# Fitting a nanobody to an RBP11-like domain

A glutamate on one of the target's helices takes hydrogen bonds from three consecutive residues of our starting nanobody. That target is the DNA-directed RNA polymerase RBP11-like dimerisation domain-containing protein from Aphidomorpha. Every structure and binding outcome here is computed, and none is measured.

Target: MTELLEDDVNIGPSELDRTFVFEDEGHTLGSLLTYILESFPETDFCAYSIRHPSENKIYLRLKVKNGHTVEDVFKRGFQELNQLLNHVKKTFNKAISTYEDTKATE

Starting nanobody: EVQLVESGGGLVQPGGSLTLSCAASGSTFSIKSRAWYRQAPGKKRELVAGITLFGYTYYMDSVKGRFTISRDNAKNSVYLQMNSLRAEDTAVYYCTAMEGRGGRDGATQYWGQGTLVTVSS

Folding the sequences together gives this model.
């Protein structure tokens, strides 16, 4: 039994164009995912919206080119996000190490 | 404007190896992702492998474990190492680069001229 991210879109093939609803999320997740998904050559369209600020959720539409699926491209988006976070952690640790070396030469 | 130049194609026996290269030149600062596509005679162009802005690599199922994409940012180049080549890998291989607004109307995707790989005994 596969968990669905979009309760209202379960009829017909939406391999190429789907809108995902993320509960309890806002501009942070929306802008981050859109930035990541827009970077792929298979992405035809990606944008998020907040239809009503009080709803505390975002609607993210992803459309991909023929020969790909929104699920595969979205899963790749999560993998890229992990790479981004690992990159940030490595960059921070390197900066801390450089600061400690500089301080030791005083 | 970006120019992409592929190299490394040729004739190889089944089970052999080739390394394809793709050098980018021009205004490369805004390139966000790189990928290899291929097109065999009479078939549609298909994605072979890609590398994302932050370094995640992905492959079509039939080449997983045999092909490896890599990148050298200092040389603005991507590579496709192709091992255990099979007759069905025969195709023109194209590299592509996506300039930073993929998924928008008129998003700029650059393509090379292609390099022929022939796998034949």
């Amino acid at each position: 039994m596969t968990e669905l991210l979009e309760d209202d879109v379960n009829i017909g093939p939406s391999e190429l164009d789907r809108t995902f609803v993320f509960e309890d999320e806002g501009h942070t997740l929306g802008s981050l995912l859109t930035y990541i998904l827009e970077s792929f050559p298979e992405t035809d369209f990606c944008a998020y919206s907040i239809r009503h600020p009080s709803e505390n959720k975002i609607y993210l539409r992803l459309k991909v080119k023929n020969g790909h699926t929104v699920e595969d491209v979205f899963k790749r988006g999560f993998q890229e996000l992990n790479q981004l976070l690992n990159h940030v952690k490595k960059t921070f640790n390197k900066a801390i190490s450089t600061y400690e070396d500089t301080k030791a030469t005083e | 404007e970006v120019q992409l130049v592929e190299s490394g194609g040729g004739l190889v026996q089944p089970g052999g190896s080739l390394t394809l290269s793709c050098a980018a030149s021009g205004s490369t600062f805004s390139i966000k992702s790189r990928a290899w596509y291929r097109q065999a005679p009479g078939k549609k162009r298909e994605l072979v492998a890609g590398i994302t802005l932050f370094g995640y690599t992905y492959y079509m199922d039939s080449v997983k474990g045999r092909f490896t994409i890599s990148r050298d940012n200092a040389k603005n180049s991507v590579y496709l190492q192709m091992n255990s080549l099979r007759a069905e890998d025969t195709a023109v291989y194209y590299c592509t680069a996506m300039e930073g607004r993929g998924g928008r109307d008129g998003a700029t995707q650059y393509w090379g001229q292609g390099t022929l790989v022939t796998v034949s005994s």

Numbering runs sequentially along each chain, with no antibody scheme. The glutamate is the target's Glu80, and its partners are Thr52, Leu53 and Phe54 in CDR2, the second of the binder's three variable loops. Each candidate mutates the template, meaning the best design so far.

## 1. Is Y58E worth making?

Prediction: Probably not; binding is expected to fall sharply.

The binder's Tyr58, in CDR2, rests against the target's Arg76. Glutamate might seem a natural partner for arginine, yet this candidate has no reliable bound pose. The broad aromatic face may matter more than an opposite charge.

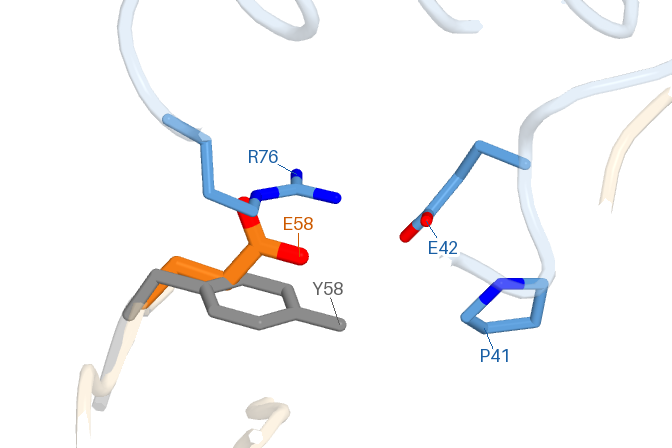
Y58E overlaid on the template's pose, with the old side chain gray, the new one orange and the target's Pro41, Glu42 and Arg76 blue. Only one of the repeated predictions is pictured each time, with dashes for its possible hydrogen bonds; only those that persist from model to model count as bonds in the text.

## 2. Does L53A diminish binding?

Prediction: No, modelled binding is essentially undiminished.

CDR2's Leu53 bonds to the target's Glu80 through its backbone, and alanine does the same. The binder also gains a hydrogen bond from Tyr37 to the target's Glu42, and contact from Thr52 to the target's Arg76, without a net benefit. The template keeps leucine.

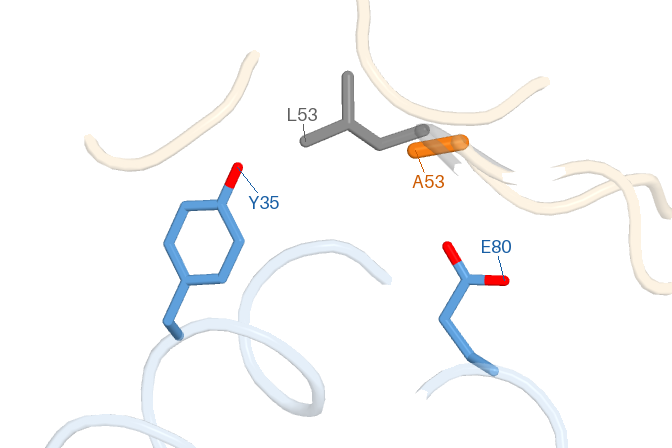
L53A beside the target's Tyr35 and Glu80.

## 3. Does F54Y raise binding?

Prediction: It does; computed binding improves.

Like phenylalanine, the binder's Tyr54 makes a backbone hydrogen bond to the target's Glu80 and lies against Glu80, Gln83 and Leu84. It also reaches His87, while the binder's Thr52 meets the target's Arg76. The added hydroxyl plausibly extends the ring's coverage of the helix. F54Y is carried forward.

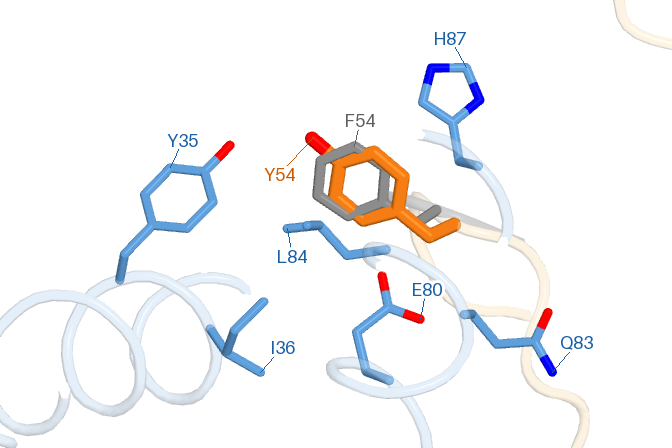
F54Y with the target's Glu80, Gln83, Leu84 and His87.

## 4. Is binding gained or reduced with A107L?

Prediction: Reduced, and the expected loss is large.

Ala107, in the binder's CDR3, has no consistent contact with the target. With leucine, the nanobody cannot be placed with confidence. The contacts don't explain why, and the template stands.

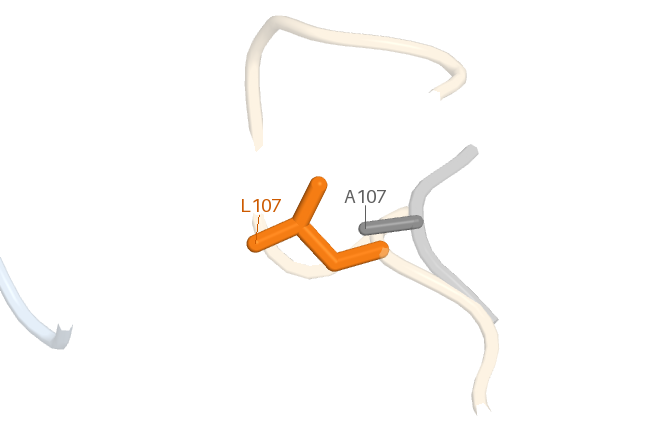
A107L overlaid on the template's pose, with no target residue near enough to draw.

## 5. How does Y58E affect affinity alongside Tyr54?

Prediction: Modelled affinity decreases steeply.

The mutation again removes the binder ring that lies on the target's Arg76, and again no dependable complex emerges. Tyr54 apparently cannot compensate, so Tyr58 stays.

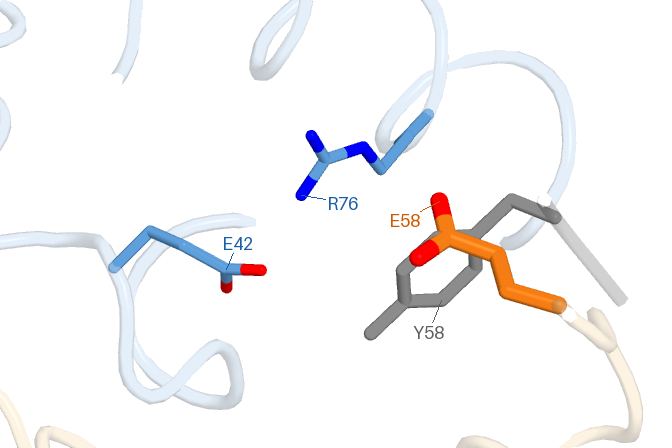
Y58E near the target's Glu42 and Arg76.

## 6. Is Y58N an improvement or a regression?

Prediction: A severe regression in computed binding.

Replacing the binder's Tyr58 with neutral asparagine also leaves the pose uncertain. Negative charge alone therefore seems an unlikely explanation for the glutamate result. Both mutations give up the ring's contact with the target's Arg76.

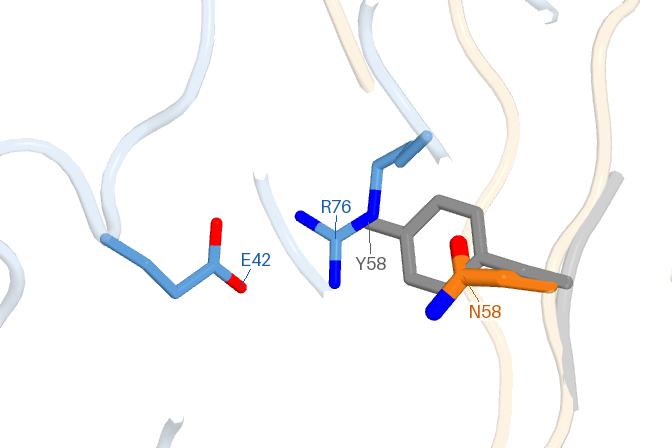
Y58N overlaid on the template's pose, near the target's Glu42 and Arg76.

## 7. Is R101F worth a try?

Prediction: Not for binding; little change is expected.

Arg101, in the binder's CDR3, leans on the target's Glu38. Phenylalanine keeps that contact and adds the target's Tyr35. The new packing may simply offset a lost charge attraction. The template retains arginine.

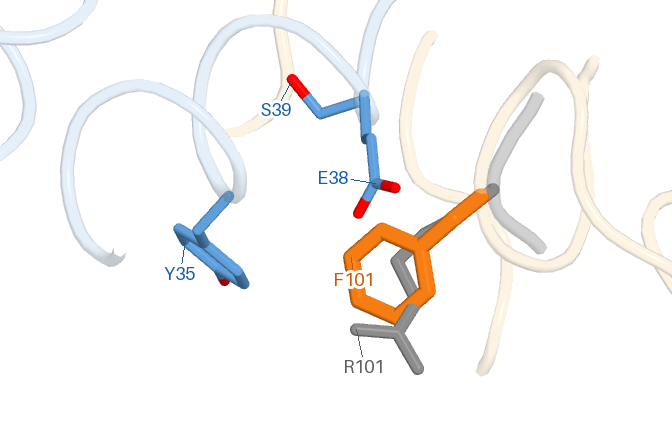
R101F with the target's Tyr35, Glu38 and Ser39.

## 8. Is binding diminished by Y56H?

Prediction: Yes, modelled binding is greatly diminished.

CDR2's Tyr56 sits against the target's Arg76 and Gln79, whereas the histidine candidate finds no convincing pose. Its smaller, rigid ring may neither cover that surface nor position its nitrogens for compensating hydrogen bonds. Tyrosine stays.

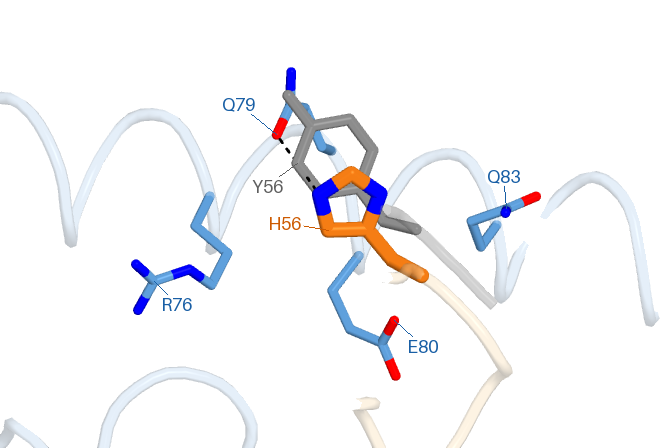
Y56H beside the target's Arg76, Gln79, Glu80 and Gln83.

## 9. Does L53V raise binding?

Prediction: It doesn't; it lowers predicted binding drastically.

The binder's Leu53 offers a backbone hydrogen bond to the target's Glu80, but with valine the whole docking becomes doubtful. Since alanine was tolerated on the earlier template, lost bulk is an unlikely cause. Valine branches right beside the backbone and may distort the loop. Leucine remains.

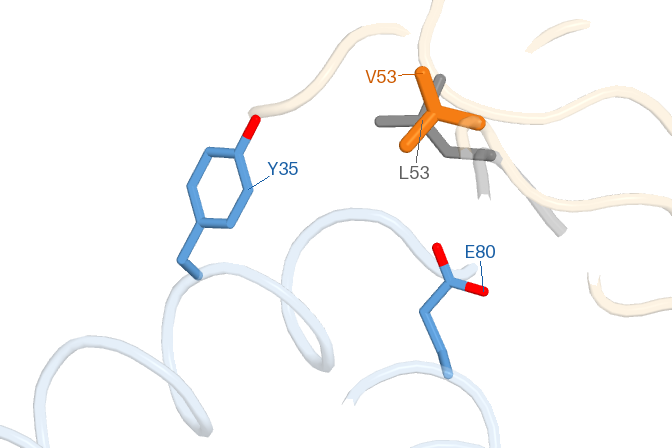
L53V near the target's Tyr35 and Glu80.

## 10. Is binding gained or reduced with Y58K?

Prediction: Reduced, by a wide computed margin.

Lysine puts a flexible, positive side chain where the binder's ring meets the target's Arg76, and no trustworthy pose results. Repulsion could contribute, but the missing ring is the common thread at this position. The template is unchanged.

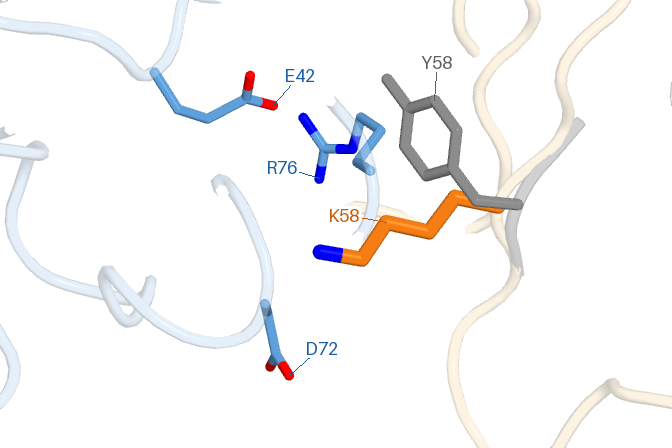
Y58K overlaid on the template's pose, with the target's Glu42, Asp72 and Arg76.

## 11. What does E99A do to affinity?

Prediction: Modelled affinity increases.

Neither glutamate nor alanine at this CDR3 position makes a lasting target contact. Nearby, though, the binder's Met98 gains the target's Ser39 and Phe40, and its Gln109 gains Pro41, while its Thr52 loses Arg76. The benefit looks indirect: removing a charged side chain may let CDR3 settle differently. E99A joins the template.

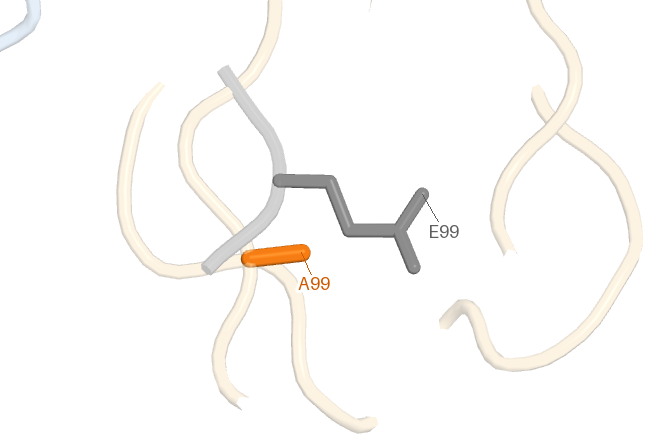
E99A, with no target residue near enough to draw.

## 12. Is S33R an improvement or a regression?

Prediction: A major regression in expected binding.

Ser33, in the binder's CDR1, hydrogen-bonds to the backbone of the target's Ser39. Such a close approach probably leaves too little room for arginine, which yields no well-defined complex. Serine is kept.

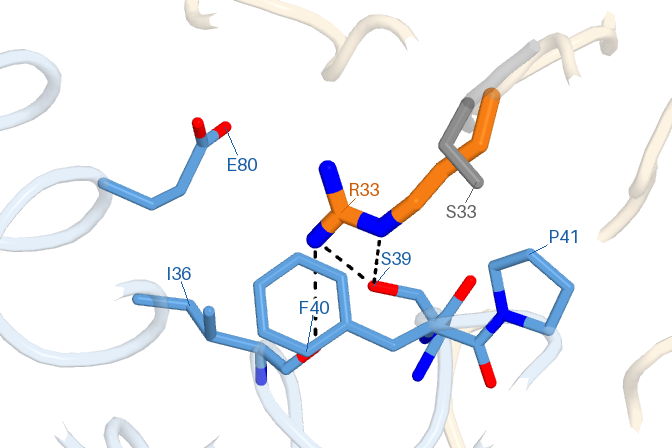
S33R with the target's Ile36, Ser39, Phe40, Pro41 and Glu80.

## 13. Is T52N worth making?

Prediction: Probably not; binding is predicted to drop heavily.

The binder's Thr52 touches the target's Phe40 and Glu80 and hydrogen-bonds to the latter. Asparagine leaves the binding mode unresolved. Although polar, it lacks the compact pairing of methyl and hydroxyl that seems to suit this spot. Threonine stays.

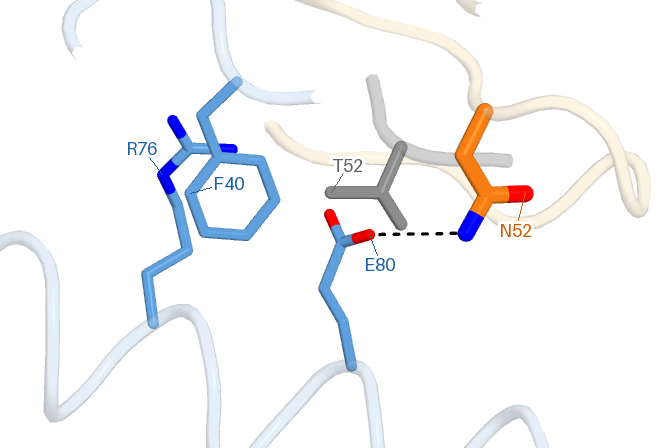
T52N beside the target's Phe40, Arg76 and Glu80.

## 14. Does Y56Q diminish binding?

Prediction: No, computed binding holds about level.

Where the binder's Tyr56 lies against the target's Arg76 and Gln79, glutamine keeps the Gln79 contact and hydrogen-bonds to Glu80 and the Arg76 backbone. Its flexibility may permit bonds that histidine cannot make. Elsewhere, the binder's Tyr37 loses its bond to the target's Glu42, and the binder's Gln109 leaves the target's Pro41. The template keeps tyrosine.

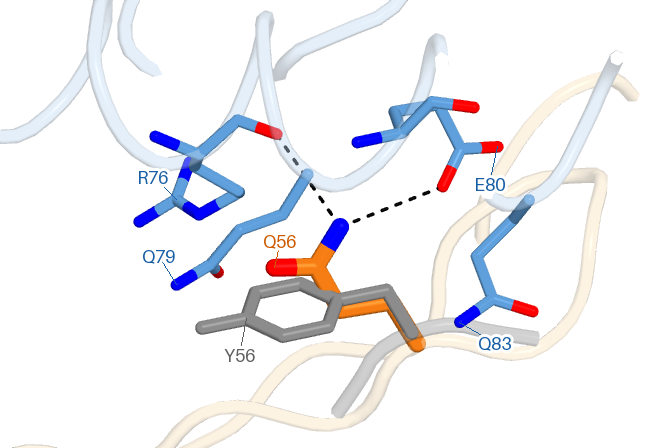
Y56Q with the target's Arg76, Gln79, Glu80 and Gln83.

## 15. Does Y58I raise binding?

Prediction: It doesn't; expected binding is far lower.

In this template, the binder's Tyr58 both covers the target's Arg76 and hydrogen-bonds to Glu42. Isoleucine has neither ring nor hydroxyl and gives no reliable pose, suggesting that hydrophobicity alone is insufficient. The mutation is dropped.

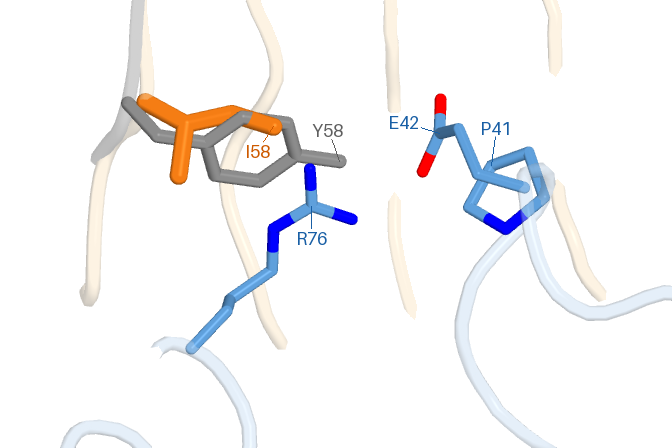
Y58I overlaid on the template's pose, near the target's Pro41, Glu42 and Arg76.

## 16. Is binding gained or reduced with A107L alongside Ala99?

Prediction: Gained; modelled binding rises.

The binder's Ala107 now grazes the target's Glu38, and leucine reaches far enough to nestle against Glu38 and Ser39. This apparently outweighs two lost contacts, from the binder's Met98 and Gln109 to the target's Phe40 and Pro41, respectively.

Only E99A separates this design from candidate 4, which fared far worse than its own template. Ala99 may allow a CDR3 shape that presents leucine to the target. A107L is kept.

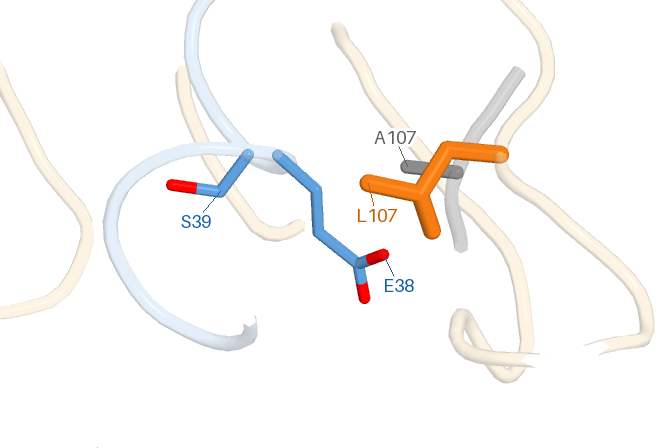
A107L beside the target's Glu38 and Ser39.

## The resulting design

The best design overall is F54Y+E99A+A107L. Its predicted binding is far better than that of the start, with moderate confidence in the modelled interface.

Final sequence: EVQLVESGGGLVQPGGSLTLSCAASGSTFSIKSRAWYRQAPGKKRELVAGITLYGYTYYMDSVKGRFTISRDNAKNSVYLQMNSLRAEDTAVYYCTAMAGRGGRDGLTQYWGQGTLVTVSS

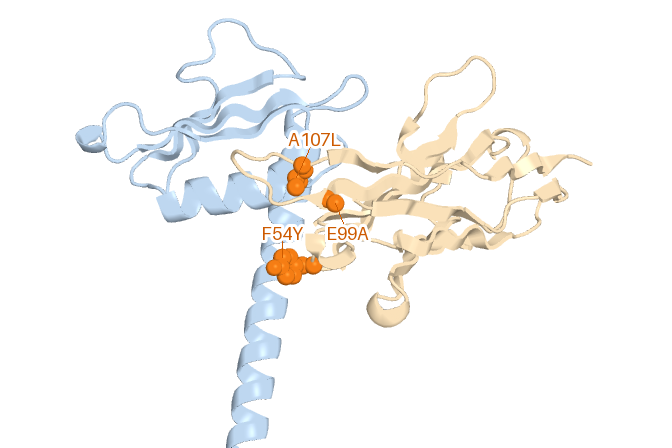
The whole final complex, with the target pale blue, the binder pale orange and the side chains of F54Y+E99A+A107L as orange spheres.

## What this target wants

The predictions favor a CDR2 built around the target's Glu80, with threonine at binder position 52 and backbone hydrogen bonds from 53 and 54. Position 53 accepts leucine or alanine, and 54 prefers tyrosine, which reaches the target's His87. Position 56 can use either tyrosine's packing or glutamine's hydrogen bonds. Position 58 favors tyrosine against the target's Arg76, though no other aromatic was tried.

Along the target's Glu38 to Glu42 stretch, the models favor the binder's small, hydrogen-bonding Ser33 and, in CDR3, Leu107 together with Ala99. Met98 adds packing, and position 101 takes arginine or phenylalanine about equally well.

The predictions argue against arginine at binder position 33, asparagine at 52, valine at 53, histidine at 56, and glutamate, asparagine, lysine or isoleucine at 58. They also disfavor Leu107 while Glu99 remains, so a mutation in this loop can deserve a second look once the loop has changed.